User: What surface does this nanobody cover on its target, the Mycobacteroides lipoprotein LppU?

Target: MLTPVDCQDSRANYRVIQRVAKPQECVGDADRQYYQNDKDGEWTACLDLAWNSRNCMSFESKDLVSQVDCADSRALDRERPTQLLLNSATAAGCAYGGFAHPIRRFTVCTETQN

Starting nanobody: QVQLVESGGGVVQPGRSLRLSCAASGFTVSEALMGWYRQAPGKQRELVASIDPAGDSIYYADSVKGRFTISRDNSKNTMYLQMNSLKPEDTAVYYCAKMVTDERGRQPFVWGQGTQVTVSS

Modelled complex:
Amino acid sequence: MLTPVDCQDSRANYRVIQRVAKPQECVGDADRQYYQNDKDGEWTACLDLAWNSRNCMSFESKDLVSQVDCADSRALDRERPTQLLLNSATAAGCAYGGFAHPIRRFTVCTETQN
Amino acid sequence: QVQLVESGGGVVQPGRSLRLSCAASGFTVSEALMGWYRQAPGKQRELVASIDPAGDSIYYADSVKGRFTISRDNSKNTMYLQMNSLKPEDTAVYYCAKMVTDERGRQPFVWGQGTQVTVSS
């Protein structure tokens, strides 16, 4: 379950980068989208993964992502952020790959933990 | 499936030139983001040059600008690195790479086997 949180909360798994009506209105390189339609109307949270230099992100699935201790060998697919590349549309400048944002032009380099 | 085979490495004197080739199979070079990387002993692998699918965005590391040229020949499905005015600090294993995107949205690399370039007197 995705929950919108303050971008200053270091324990959040996602950061809200836009609030729009429909998912199609999100910037095309947003990492995730969370759509809801309730009695206050429809809206969509456009989300980035909330990379934190103190933690790893664990990808149990595309949509099940959590911050974990990088040393937690029981967590699946742990990625440690190593560098932020500005003005970069690809992960080509990363030593071990990473997560590119071609429209906003920044890349989070990561290192997969074993 | 996807394979990359580098060739053209060797031992040369400073100031000389080499051309590296990266023969690709399993994909079309003009449809992929590709690059040349190098790794000297005891150092991290570093990006030397990259070329986007359209060929409009070419990147060079500062240490090679004006001396190295990345290119490709779509009819041979091959990417090249022309290395002019070689210096001893260019000594490294050179790798070509194709960038892929996995199901998580991460861009890992598919690598070739590497080709050794040694610049020494």

Advisor: It covers a target loop running from A89 to G97, rich in alanine and glycine, and the strand that follows through G98 and F99. The site extends to target F59, E79 and T110. The binder meets it with CDR3, L33 of CDR1, and framework residues Y37 and L47. Numbering is sequential along each chain, with no antibody scheme. All structures and binding outcomes here are predicted rather than measured.

User: Binder F109, in CDR3, rests against target A92, Y96 and G97. What's F109G likely to do to binding?

Advisor: Likely diminish it. No reliable pose emerges for the variant. Glycine removes the whole ring, which probably leaves this part of the target loop uncovered and makes CDR3 floppier.

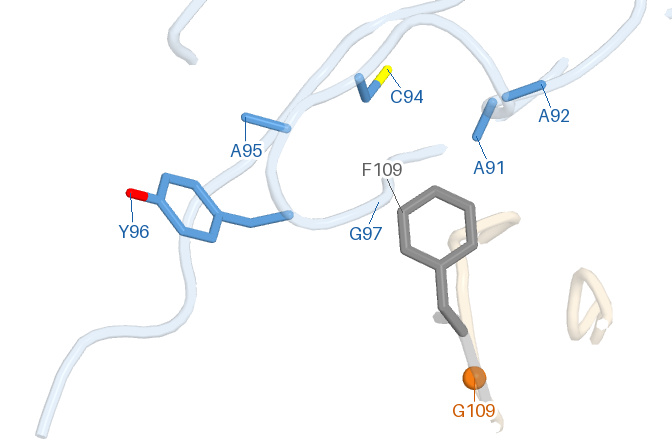
F109G is overlaid on the earlier pose near target A92, Y96 and G97, with the old side chain gray, the new residue orange and target residues blue. These views use one predicted model apiece and draw its polar contacts as dashes; the text goes by what most predictions agree on, which may be fewer bonds.

User: Binder R106, also in CDR3, forms a salt bridge with target E79, lies along G97, G98 and F99, and hydrogen-bonds to T110 and the backbones of Y96 and T110. Is R106E better, worse or a tie?

Advisor: Worse, by prediction, and its placement is uncertain. Glutamate cannot donate arginine's hydrogen bonds, and its negative charge presumably repels target E79.

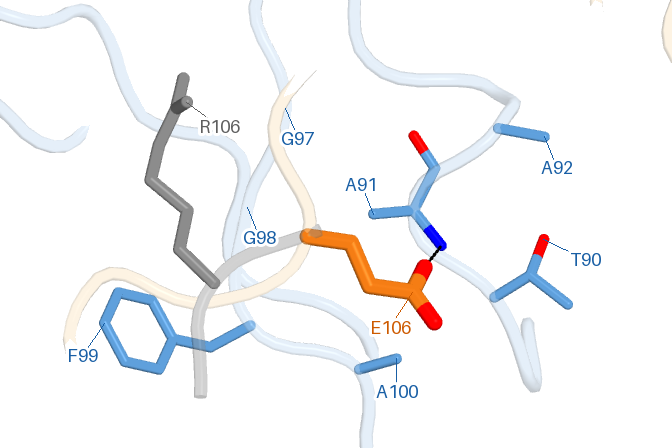
R106E is shown with target A91, A92, G97, G98 and F99.

User: Binder E103 in CDR3 only grazes target K62. Does the E103G variant bind more tightly or more loosely than the start?

Advisor: More loosely, in the prediction, with no dependable pose. So faint a contact hardly explains the loss, though glycine may loosen the loop or forfeit a weak attraction to the lysine.

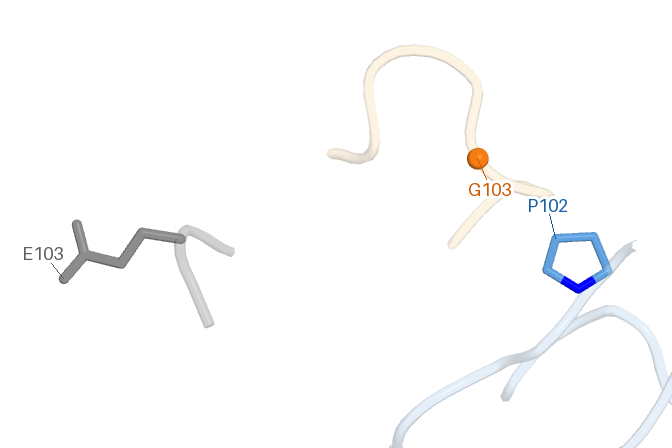
E103G is overlaid on the earlier pose near target P102.

User: Binder M99, early in CDR3, sits against target A91 and A92. Is binding diminished in the M99L variant, or not?

Advisor: No; predicted binding is greatly enhanced. Leucine touches the same alanines, and binder F109 now also reaches target C94. A branched, less flexible side chain probably fits these small methyl groups with less cost in lost motion. The M99L variant becomes the best design so far, and the next mutations build on it.

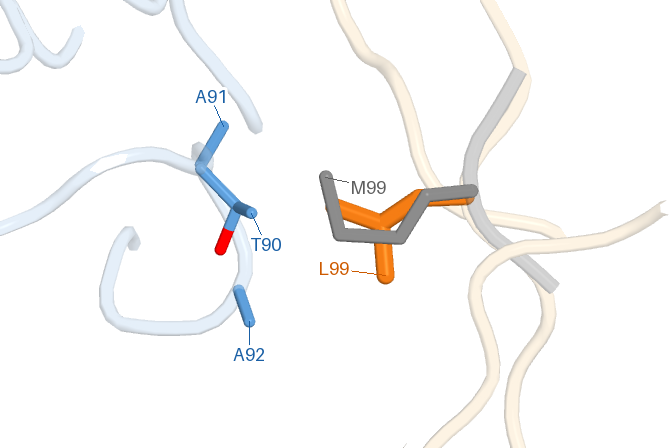
M99L is shown with target T90, A91 and A92.

User: Binder G105 in CDR3 brushes target G98 and F99. Say whether G105M hurts or helps.

Advisor: It hurts predicted binding badly on this design, and the complex is not confidently placed. Glycine may permit a bend that methionine makes harder at this stage, but the contacts offer no clear cause.

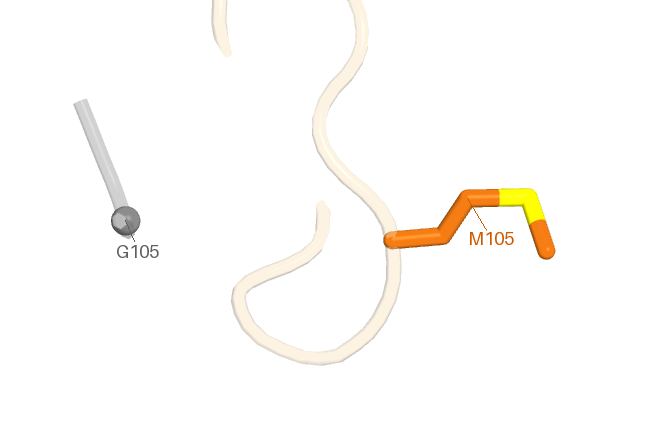
G105M is overlaid on the earlier pose, with no target residue near enough to draw.

User: Binder R104 in CDR3 leans on target F59 and E79, forming a salt bridge with the latter. What's R104W likely to do?

Advisor: Likely diminish binding sharply. Tryptophan touches target F59, S61 and K62, but the salt bridge is gone. Binder R106 also loses its contact with target G97 and its bonds to the Y96 and T110 backbones. The ring apparently cannot replace the charge pair, and it seems to disturb the neighbouring arginine.

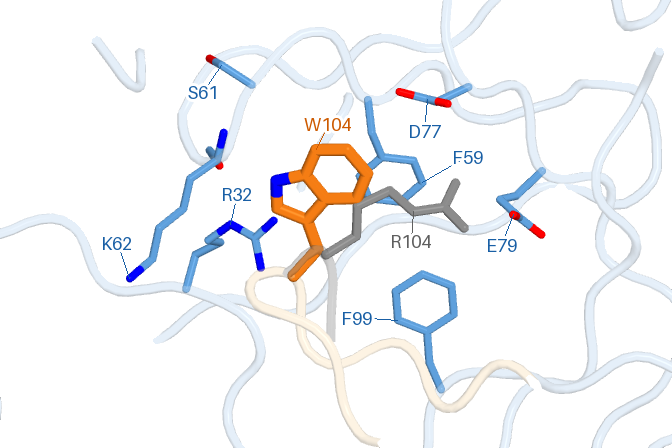
R104W is shown with target F59, S61, K62 and E79.

User: Binder R106 pairs with target E79 and bonds to the Y96 and T110 backbones. Tag R106W as better, worse or a tie.

Advisor: Worse, by a wide computed margin. Tryptophan still lies against target E79, G97, G98 and F99 and hydrogen-bonds to T110, but lacks the salt bridge and those backbone bonds. Binder R104 also loses its packing against target E79, as does binder F109 against target A92. Covering the same surface seems insufficient without arginine's polar chemistry.

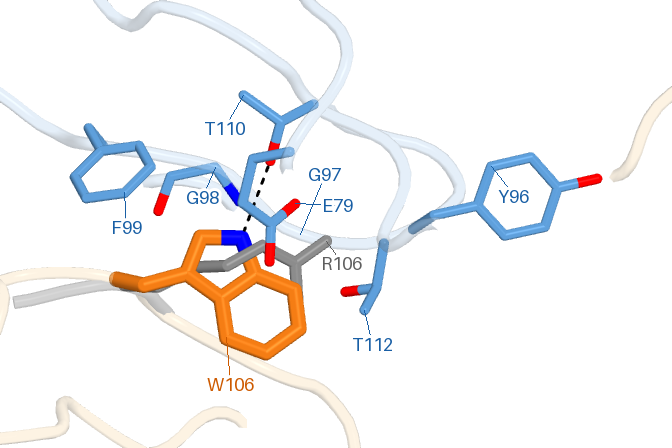
R106W is shown with target E79, Y96, G97, G98, F99 and T110.

User: Binder F109 now covers target A92, C94, Y96 and G97. Does F109R bind more tightly or more loosely than the best design so far?

Advisor: Much more loosely, as modelled. Arginine hydrogen-bonds to the backbones of target A91, C94 and A95 and rests on A95, while binder R104 loses its packing against target E79. The new bonds probably fail to repay the loss of the ring and the cost of stripping water from a charged group.

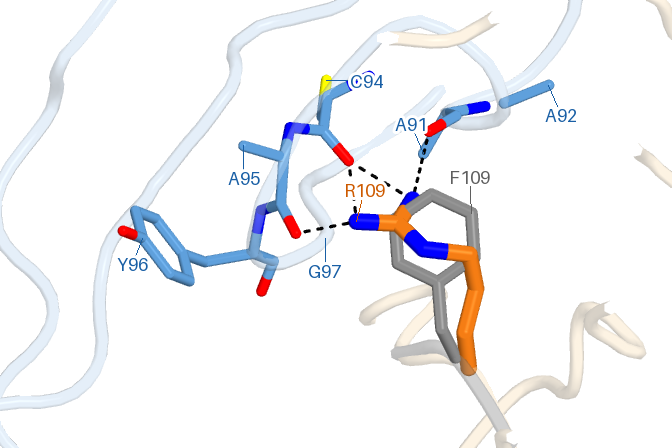
F109R is shown with target A91, A92, C94, A95 and Y96.

User: Binder R106 stretches across target G97, G98 and F99 as well as pairing with E79. Is binding diminished in the R106L variant, or not?

Advisor: Yes, it is predicted to be greatly diminished, and no trustworthy pose results. Leucine offers a greasy surface, but presumably lacks the reach, charge and hydrogen-bond donors that suit this spot.

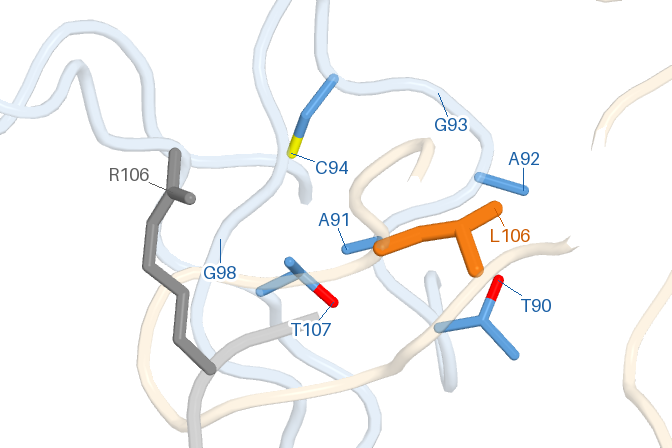
R106L is overlaid on the earlier pose near target A91, A92 and G98.

User: Say whether R106A, which trims that same side chain facing target E79 and T110 to a methyl group, hurts or helps.

Advisor: It hurts predicted binding severely, again without a settled pose. Since a small residue fares badly too, the likely problem at this position is the loss of arginine's interactions more than crowding.

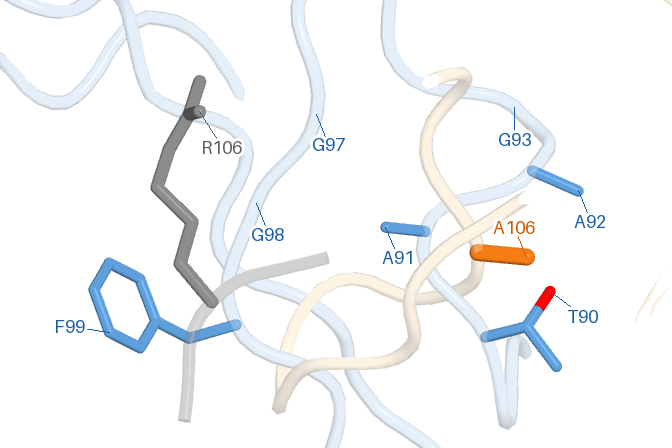
R106A is overlaid on the earlier pose near target G97, G98 and F99.

User: Binder R104 touches target F59 and pairs with E79. What's R104E likely to do to binding?

Advisor: Likely diminish it a great deal. Glutamate stays against target F59, and its backbone hydrogen-bonds to target R32, but the salt bridge disappears. Binder R106 gains a bond to target T112 while losing G97 and the T110 backbone, and binder F109 picks up target A95. As with tryptophan, the missing positive charge near E79 is a plausible cause, perhaps compounded here by repulsion.

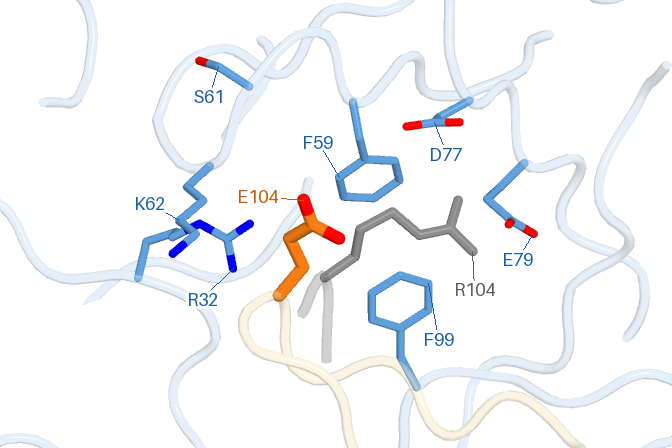
R104E is shown with target R32, F59, D77 and E79.

User: Binder Q107 in CDR3 touches target A91, hydrogen-bonds to its backbone, and pairs backbone to backbone with target G98. Tag Q107E as better, worse or a tie.

Advisor: Far worse in the prediction, with no reliable placement. Glutamate has nearly glutamine's shape, but its side chain cannot donate a hydrogen bond. It probably gives up the bond to target A91 and leaves an unpaired charge against the loop.

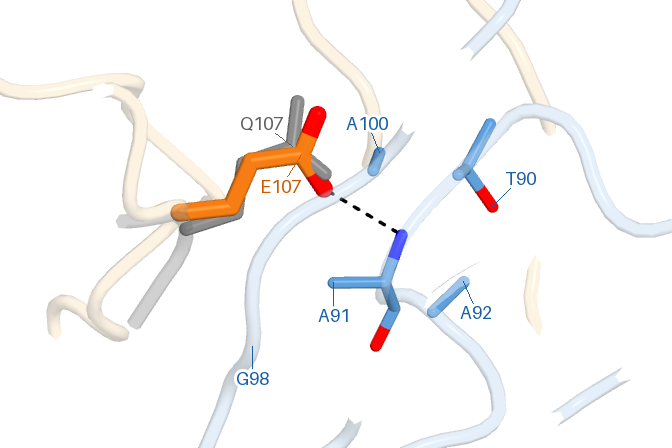
Q107E is shown with target T90, A91, A92 and G98.

User: Binder G55, in CDR2, makes no consistent contact with the target. Does G55L bind more tightly or more loosely than the best design so far?

Advisor: Much more tightly, by prediction. Leucine only skims target A89, too little to explain so large a gain, so an effect on the shape of CDR2 is possible. G55L joins M99L in the best design so far.

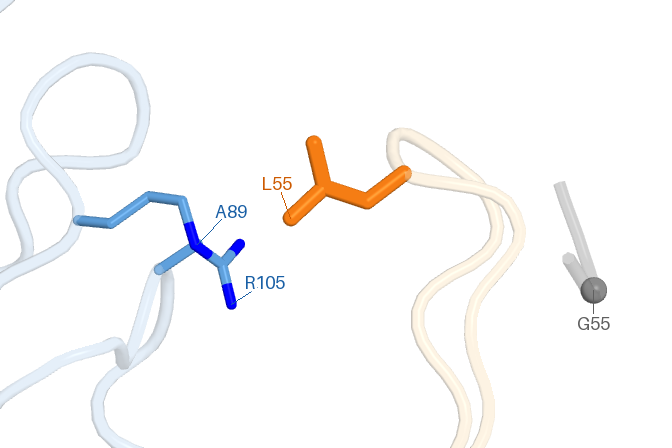
G55L is shown near target A89 and R105, with the old binder overlaid on the new pose.

User: Binder P108 in CDR3 lightly touches target Y96 and G97. Is binding diminished in the P108Q variant, or not?

Advisor: No; it is expected to be enhanced. Glutamine makes the same faint contacts, and binder F109 actually loses target G97, so the contacts don't account for the gain. Removing proline's constraint may let the CDR3 backbone settle more comfortably. P108Q is carried forward with G55L and M99L.

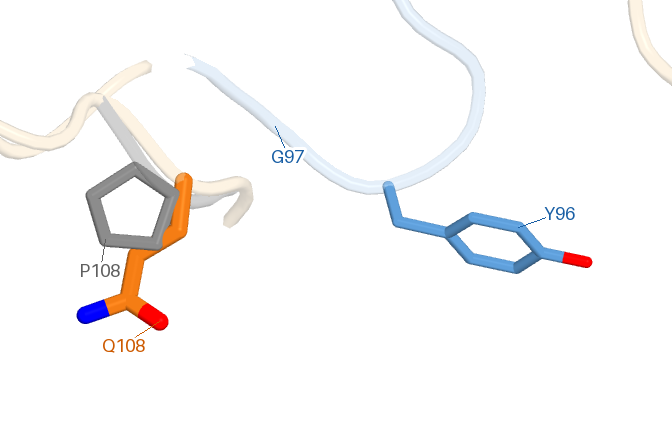
P108Q is shown with target Y96 and G97.

User: Binder L55 just reaches target A89. Say whether L55Y hurts or helps.

Advisor: Neither; predicted binding is about the same, and leucine stays. Tyrosine makes no lasting target contact, which suggests that replacing glycine here matters more than any particular fit against the target.

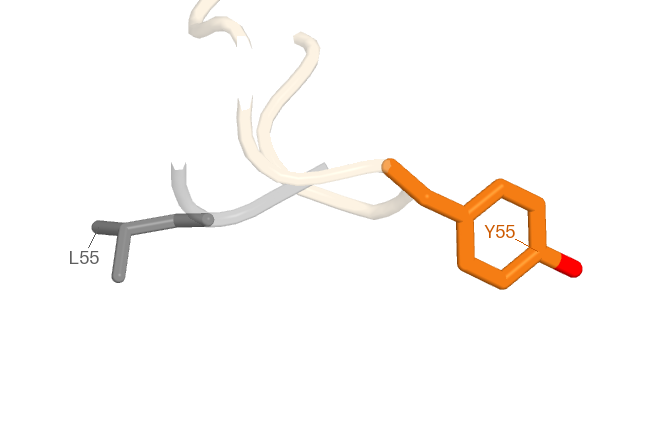
L55Y is shown with the old binder overlaid on the new pose and no target residue near enough to draw.

User: Binder F109 at this point rests on target A92, C94 and Y96. What's F109L likely to do?

Advisor: Likely diminish binding substantially. Leucine touches only target A92. Binder L99 shifts from target A91 to T90, while binder L33 and L47 lose target T90 and A92, respectively. Hydrophobicity alone seems inadequate: the broad ring may both span the loop and keep its neighbours seated.

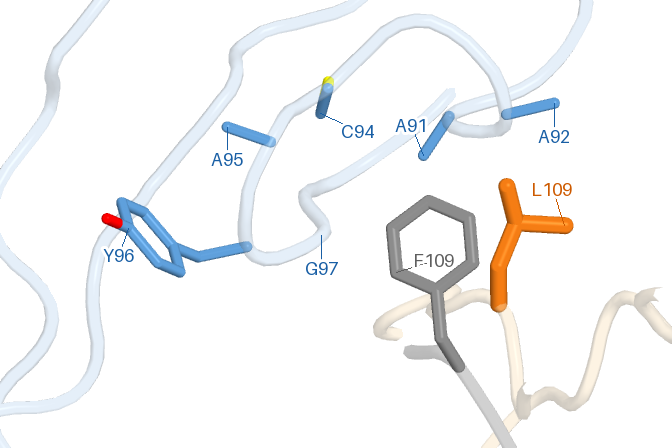
F109L is shown with target A91, A92, C94 and Y96.

User: Binder G105 still brushes target G98 and F99. With G55L and P108Q in place, is G105M better, worse or a tie?

Advisor: A tie, as computed, so glycine stays. Methionine brushes the same residues and adds no contact. The same mutation ranks far worse without G55L and P108Q, so the updated binder may accommodate it more easily, though nothing shows which of the two is responsible.

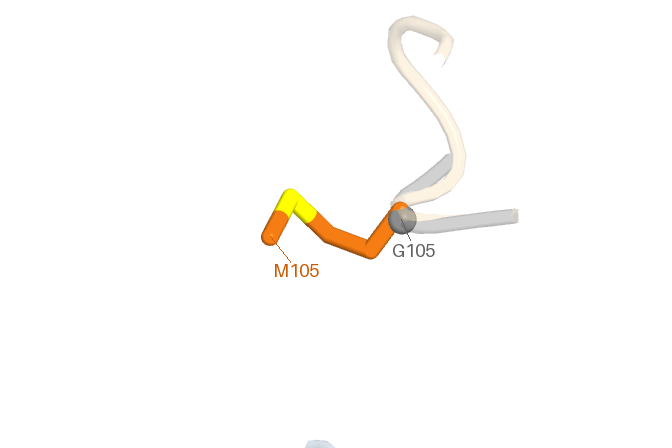
G105M is shown with no target residue near enough to draw.

User: Binder L99 sits on target A91 and A92. Does L99F bind more tightly or more loosely than the best design so far?

Advisor: Far more loosely, in the model. The ring keeps only target A92, and binder F109 loses target C94. Phenylalanine is probably too bulky for this spot. With methionine also ranking below leucine, shape appears to decide among hydrophobic residues here.

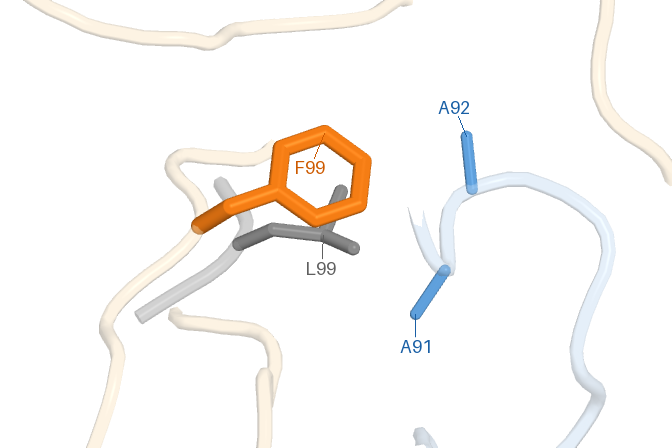
L99F is shown with target A91 and A92.

User: Binder R106 retains its salt bridge to target E79 and its bonds to Y96 and T110. Is binding diminished in the R106H variant, or not?

Advisor: Yes, predicted binding is diminished. Histidine lies against target E79, G97, G98 and F99 and hydrogen-bonds to T110 and the G98 backbone. It lacks the salt bridge and the Y96 and T110 backbone bonds, probably because it is shorter and mostly uncharged.

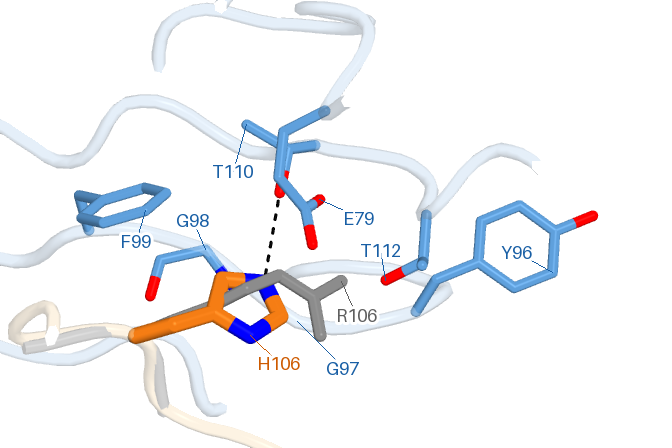
R106H is shown with target E79, G97, G98, F99 and T110.

User: Which design is best overall?

Advisor: G55L+M99L+P108Q, which is predicted to bind far better than the start and has a confidently modelled interface.

Its sequence: QVQLVESGGGVVQPGRSLRLSCAASGFTVSEALMGWYRQAPGKQRELVASIDPALDSIYYADSVKGRFTISRDNSKNTMYLQMNSLKPEDTAVYYCAKLVTDERGRQQFVWGQGTQVTVSS

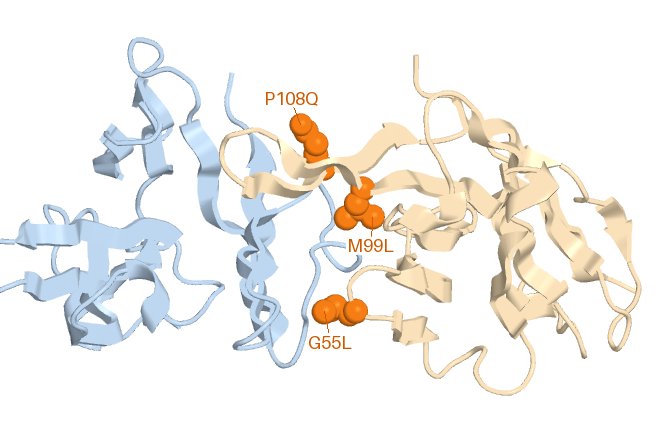
The whole final complex shows the target in pale blue and the binder in pale orange, with the side chains of G55L+M99L+P108Q as orange spheres.

User: What does this target want from a binder?

Advisor: The predictions favor a CDR3 that combines positive charge, hydrogen bonds to the target backbone and well-fitted hydrophobic groups. Arginines at binder positions 104 and 106 pair with target E79, and R106 also bonds to target Y96 and T110. A neutral glutamine at binder 107 bonds to the backbones of target A91 and G98. Leucine at binder 99 fits target A91 and A92, and phenylalanine at binder 109 spans target A92, C94 and Y96. Binder L33, Y37 and L47 complete the contact with that loop, though no variant tests them.

At the edges, the predictions favor leucine or tyrosine over glycine at binder 55, glutamine over proline at 108, and glutamate over glycine at 103, even though these positions have little contact with the target. They argue against replacing either arginine, putting an acid at 107, placing a bulky ring at 99 or giving up the ring at 109. Methionine at binder 105 is at best neutral, so glycine is the safer choice there.